Student: The target is the UBP-type domain-containing protein.

Target sequence: MRECPHAAELPRPEPTPLSETCPECAADGTHPVQLRLCLLCGHVGCCDSSAGQHATKHFKDTGHPVMRTFEPGEKWRWCFVDGSIV

Starting minibinder: SSEPERVADKIMENVLEQRGSYSLQVFLLKVLEKGIKETDRPDEREIYLEAKKRVKKERSYKRMERIFKEAVIKHVENYGSGADYFGFILLVAQ

Modelled complex:
């Protein structure tokens, strides 16, 4: 069920990823367990299972509400505002 | 501020939607095992391990749900958004 207006208003086409991996992890020497792609701006950040949790920090810093998995073979999007898959 | 209980309810709803022919117990254990294997965070792994031990010994679906939701609430309150649970659920359901 698509009830999230944040997903409805995403740029099309989706933003080009700004990097191949998480730049914050590279800067602080931590490992990104999995990657996430911000669907508003293309920020690539590490997942919540990573020490850095940079995708969630990106949401907290920018308010950009929707990200997707950036892992091969996985297909899902998450809205931080709704707290659910969209 | 985060609404950990609301997120846990939505995650549990997704478990129930995705488990298919798995029993609730088996599905929850598979989701927790995925988290144990993937996390780089010892504090997060301890939450998954404790929930796994409790779910494994439990016989009541209602209590299994409560145990699992308590684990999700701890994650959302202390560590992250809860998003990784949805990823684990979808991978287990395949």
């Amino acid at each position: 069920m698509r009830e999230c207006p944040h997903a409805a208003e995403l740029p099309r086409p989706e933003p080009t990823p700004l990097s191949e991996t998480c730049p914050e992890c590279a800067a602080d020497g931590t490992h990104p367990v999995q990657l996430r792609l911000c669907l508003l701006c293309g920020h690539v950040g590490c997942c919540d299972s990573s020490a850095g949790q940079h995708a969630t920090k990106h949401f907290k810093d920018t308010g950009h509400p929707v990200m997707r998995t950036f892992e091969p073979g996985e297909k899902w999007r998450w809205c931080f505002v709704d707290g659910s898959i969209v | 501020s985060s609404e950990p209980e609301r997120v846990a309810d939505k995650i549990m709803e997704n478990v129930l939607e995705q488990r298919g022919s798995y029993s609730l117990q088996v599905f929850l254990l598979k989701v927790l095992e995925k988290g144990i294997k993937e996390t780089d965070r010892p504090d997060e792994r301890e939450i998954y391990l404790e929930a796994k031990k409790r779910v494994k010994k439990e016989r009541s679906y209602k209590r299994m749900e409560r145990i699992f939701k308590e684990a999700v609430i701890k994650h959302v309150e202390n560590y992250g958004s809860g998003a990784d649970y949805f990823g684990f659920i979808l991978l287990v359901a395949q």

Tutor: All the structures and binding changes here are computed predictions, not experimental observations.

Student: What does Phe88→Glu do in the binder's fifth helix?

Tutor: It causes a large predicted loss of binding. Phe88 only grazes target Ser49, yet with glutamate the binder has no reliably predicted placement. That faint contact hardly explains the loss, though a charge may be poorly tolerated where a hydrophobic ring sits.

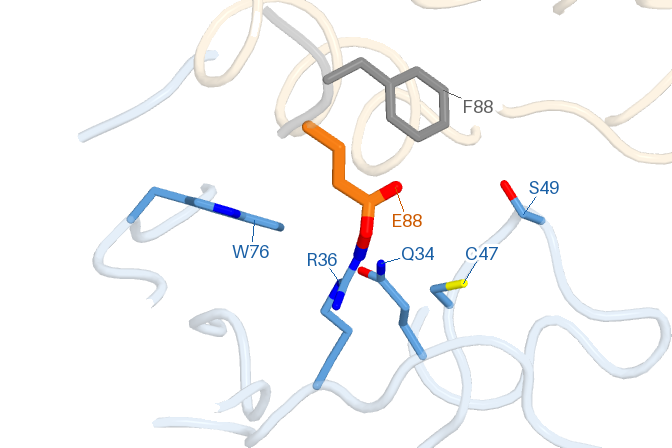
Phe88→Glu, with the old side chain in gray, the new one in orange, and target Gln34, Arg36, Cys47, Ser49 and Trp76 in blue. In every panel, a dashed line is a polar contact in that particular model; the description keeps to bonds found in a majority of the models.

Student: And Glu3→Phe, in the first helix?

Tutor: A large predicted gain makes this the parent sequence. Glu3 has no lasting contact, whereas phenylalanine rests against target Asp82 and Gly83. Binder Arg41 also picks up target Gln53, while binder Arg6 loses its hydrogen bond to the target's Asp82 backbone. The mutation probably helps by adding packing surface and removing a negative charge near an acidic residue.

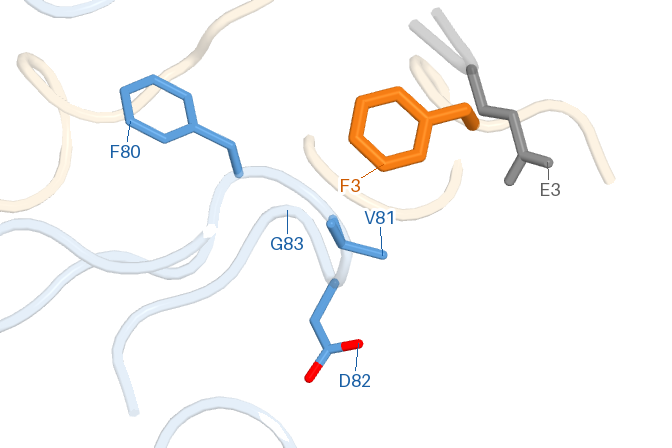
Glu3→Phe beside target Phe80, Val81, Asp82 and Gly83.

Student: What about Phe3→His/Ser81→Phe?

Tutor: The predicted loss is large, and the complex becomes uncertain. In the parent sequence, loop residue Ser81 hydrogen-bonds to target Asp48 and lies against target Phe80. Phenylalanine lacks the hydroxyl and may be too bulky, while histidine may pack less well at binder position 3. Either mutation could be responsible.

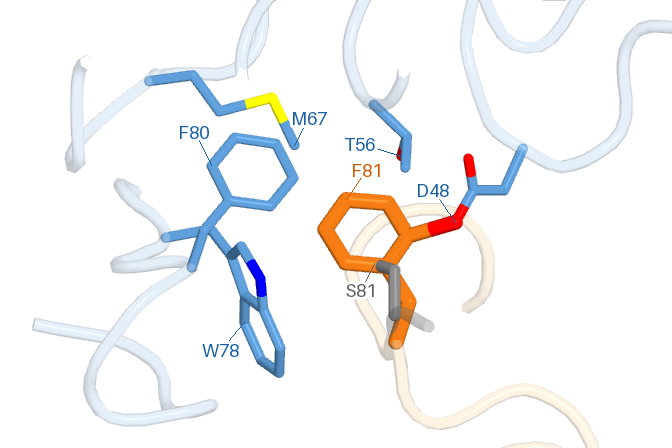
Ser81→Phe among target Asp48, Thr56, Met67, Trp78 and Phe80.

Student: How does Lys10→Gln fare in the first helix?

Tutor: It gives a predicted loss. Lysine hydrogen-bonds to the backbone of target Asp82 and touches target Ser84. Glutamine keeps only the latter contact, although binder Asp84 now meets target Cys47. Lysine's reach and positive charge seem better suited to this acidic loop.

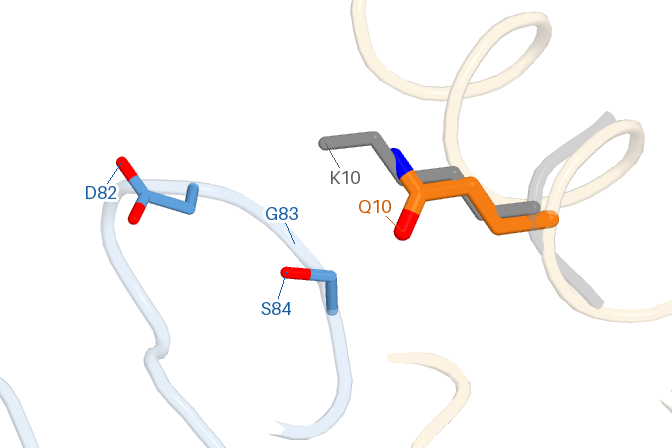
Lys10→Gln with target Asp82, Gly83 and Ser84.

Student: And Gly82→Leu, in the loop before the fifth helix?

Tutor: That design shows a large predicted loss. The glycine just brushes target Trp78, and with leucine no convincing bound arrangement emerges. The loop may need glycine's small size or its unusual backbone freedom.

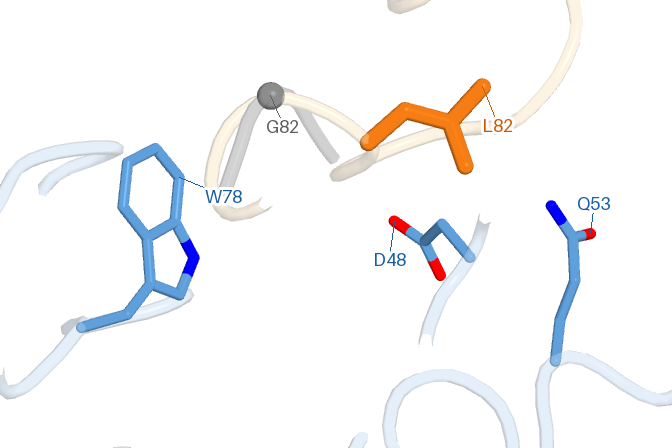
Gly82→Leu, with the variant overlaid on the earlier design's pose, near target Asp48, Gln53 and Trp78.

Student: What happens with Asp84→Leu, in the fifth helix?

Tutor: A large loss is predicted. The aspartate forms a salt bridge with target Arg36 and hydrogen-bonds to the backbone and side chain of target Ser49. Leucine's side chain can do none of this, which probably explains why the binder can no longer be placed with confidence.

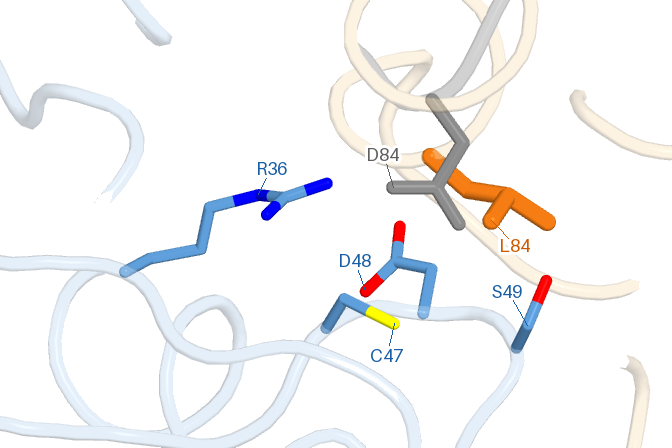
Asp84→Leu beside target Arg36, Cys47, Asp48 and Ser49.

Student: And Phe86→His, in the same helix?

Tutor: This brings a predicted gain and joins the parent sequence. Both rings lie against target Trp78 and Ile85, so the contacts don't explain the difference. Perhaps a smaller, more polar ring fits these surroundings better.

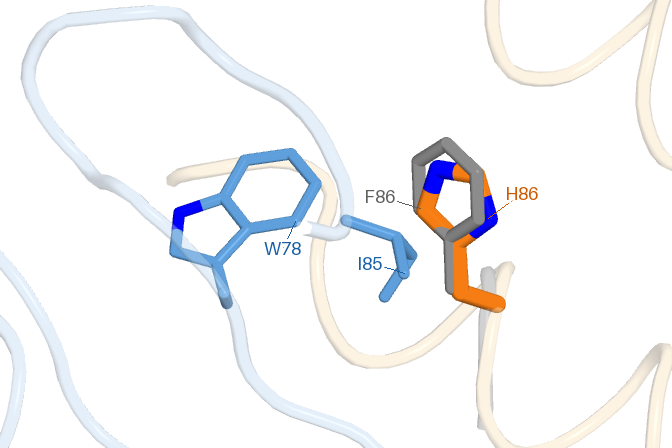
Phe86→His with target Trp78 and Ile85.

Student: What does Arg41→Asp do, in the loop after the second helix?

Tutor: It produces a large predicted loss. Arginine stretches along target Ser49, Ser50, Ala51 and Gln53, while aspartate scarcely reaches Ser49. Binder Asp84 also now sits against the like-charged target Asp48. Lost packing and charge repulsion may both contribute.

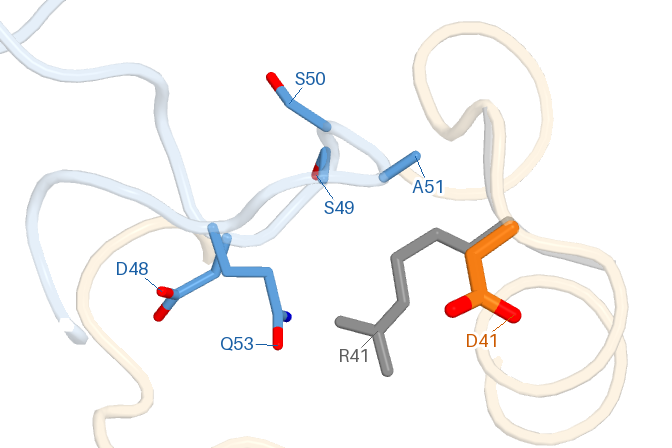
Arg41→Asp alongside target Asp48, Ser49, Ser50, Ala51 and Gln53.

Student: How about Glu38→Ser, in the second helix?

Tutor: The result is a predicted loss. Glutamate lightly touches target Val33, Gln34 and Ser49, and serine no longer reaches Gln34. Length may matter, but such marginal contacts give only a weak explanation.

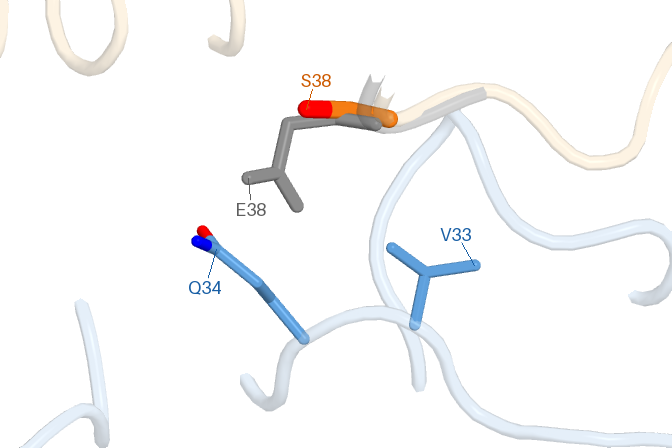
Glu38→Ser near target Val33 and Gln34.

Student: And Leu91→Val, in the fifth helix?

Tutor: A loss is predicted here too. Leucine leans on target Glu74, which valine hardly reaches, and binder Leu90 loses its contact with target Trp76. Valine is probably too short, and its branching near the backbone also suits helices less well.

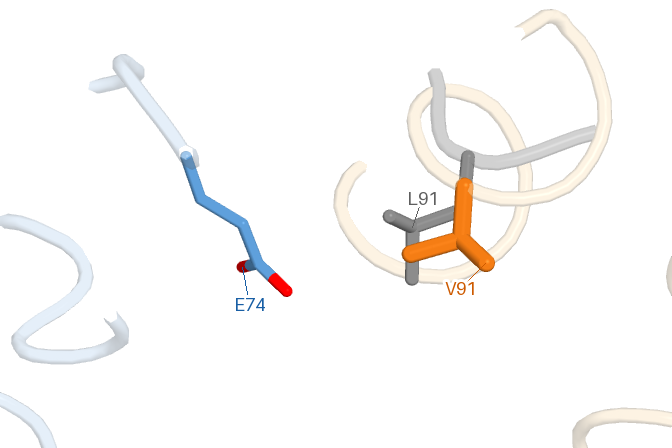
Leu91→Val beside target Glu74.

Student: What comes of Phe3→Arg/Asp40→Glu?

Tutor: Together they give a predicted loss. Arg3 trades the ring's packing against target Asp82 and Gly83 for a hydrogen bond to the target's Phe80 backbone. In the binder loop, Glu40 keeps aspartate's contact with target Val33 and its backbone hydrogen bond with target Ser49, and also reaches target His31. Binder Asp84 comes against target Asp48 as well. Losing the ring is a plausible cause, but neither mutation is tested alone.

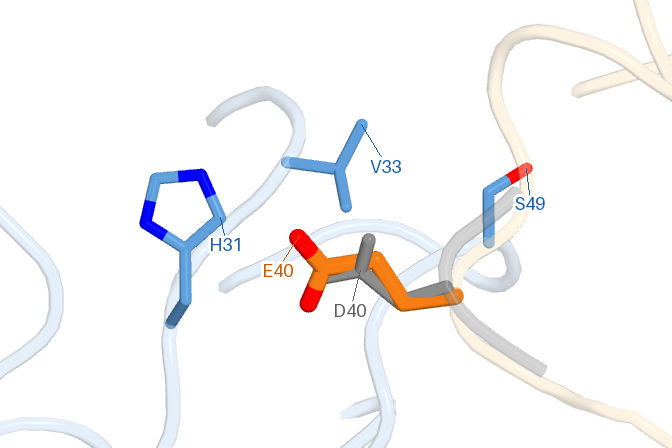
Asp40→Glu with target His31, Val33 and Ser49.

Student: And Thr39→Asn, in that same loop?

Tutor: Predicted binding is essentially unchanged, so the parent sequence keeps threonine. Thr39 hydrogen-bonds to the backbone of target Ser49, whereas asparagine bonds to that serine's side chain and rests against it. One polar interaction apparently substitutes for the other.

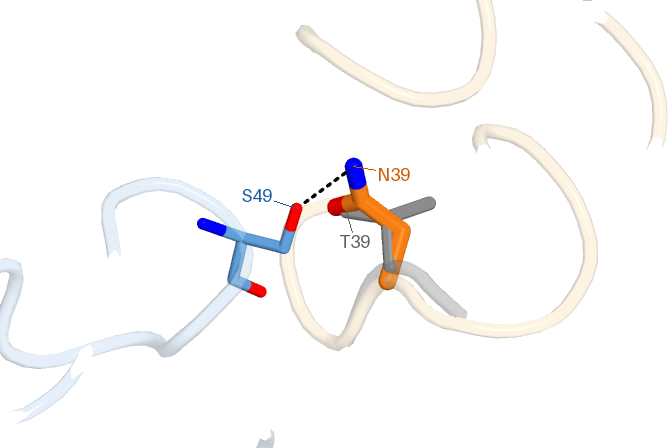
Thr39→Asn beside target Ser49.

Student: What about Ala83→Ser, at the start of the fifth helix?

Tutor: It leads to a large predicted loss. Alanine nestles against target Trp76 and Trp78, but serine holds no stable contact, and the binder shifts on the target. The tryptophans likely favor a nonpolar methyl group over a hydroxyl, which is costly to remove from water.

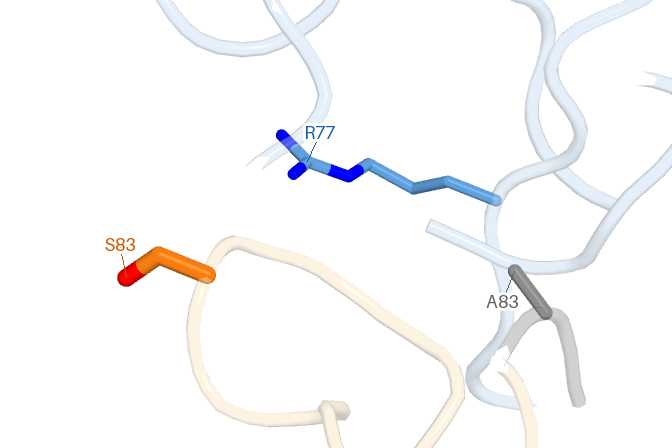
Ala83→Ser, with the old binder overlaid on the new pose, near target Arg77.

Student: How does Val7→Asn do in the first helix?

Tutor: The prediction is a large loss. Valine sits against target Gly83. Asparagine keeps that contact, hydrogen-bonds to the same glycine's backbone and reaches target Trp78, so the contacts don't account for the outcome. Burying an amide, or weakening the helix, may cost more than the new interactions return.

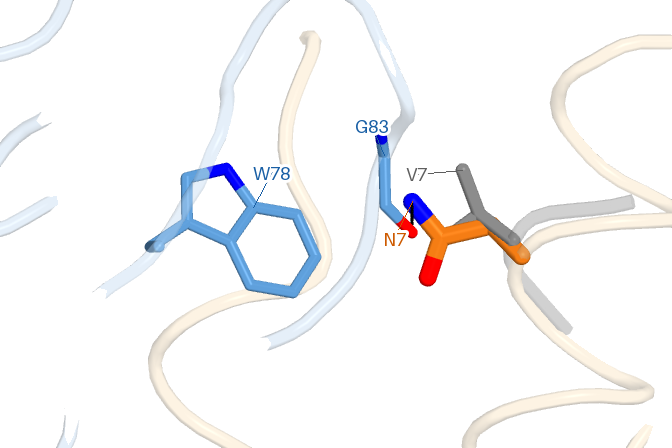
Val7→Asn with target Trp78 and Gly83.

Student: And Lys10→Ser/Gly82→Met?

Tutor: This pair carries a large predicted loss. Serine gives up lysine's hydrogen bond to the target's Asp82 backbone and only skims target Gly83 and Ser84. Methionine, like the glycine it replaces, makes glancing contact with target Asp48 and Trp78. Earlier substitutions at both positions are unfavorable, so both may contribute.

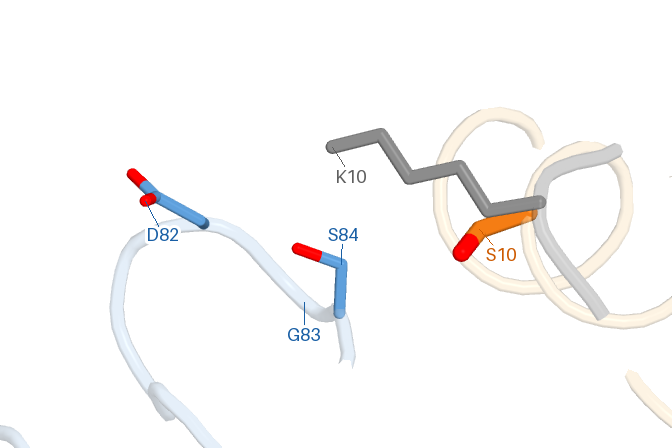
Lys10→Ser near target Asp82, Gly83 and Ser84.

Student: What does Glu44→Ala/Leu91→Arg do?

Tutor: It yields a predicted gain, and both mutations enter the parent sequence. Glu44, in the third helix, only brushes target Asp48 and Ser49, and alanine makes no persistent contact. Arg91 keeps leucine's packing against target Glu74 and adds a salt bridge to it, while binder Leu90 exchanges target Trp76 for Glu74. The new charge pair and the removal of an acid near target Asp48 could each help, but their effects can't be separated.

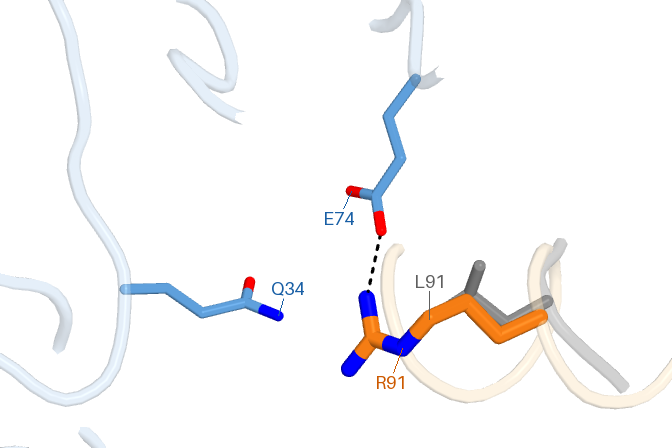
Leu91→Arg with target Gln34 and Glu74.

Student: Which design is best overall?

Tutor: The one carrying Glu3→Phe/Glu44→Ala/Phe86→His/Leu91→Arg. It shows a large predicted gain over the start and has a confidently modelled interface.

Its sequence is: SSFPERVADKIMENVLEQRGSYSLQVFLLKVLEKGIKETDRPDAREIYLEAKKRVKKERSYKRMERIFKEAVIKHVENYGSGADYHGFILRVAQ

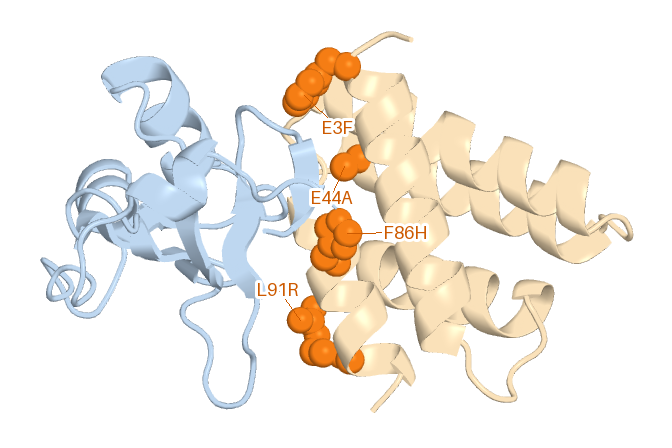
The whole final complex, with the target in pale blue, the binder in pale orange and the side chains that differ from the start as orange spheres.

Student: So what does this target want from a binder?

Tutor: In the binder's first helix, the predictions favor an aromatic Phe3, a nonpolar Val7 and a long, positive Lys10 against the target's Asp82 to Ser84 stretch. Around target Trp76 and Trp78, they favor a small, nonpolar side chain at binder position 83 and a ring at 86, where histidine outranks phenylalanine.

The target's loop around Ser49 is held largely by polar groups. Binder Ser81 hydrogen-bonds to target Asp48, binder Asp84 links target Arg36 and Ser49, and the long binder Arg41 lies along the loop. The backbones of binder Asp40 and Tyr79 add hydrogen bonds, position 39 accepts threonine or asparagine, and 38 does better with glutamate than serine. Target Glu74 appears to prefer a long partner at binder position 91, with arginine favored when accompanied by Ala44.

On the binder, the predictions argue against acids at 41 or 88, bulk in place of Gly82, a hydrophobic replacement for Asp84, polar replacements for Val7 or Ala83, and shorter side chains at 10 or 91.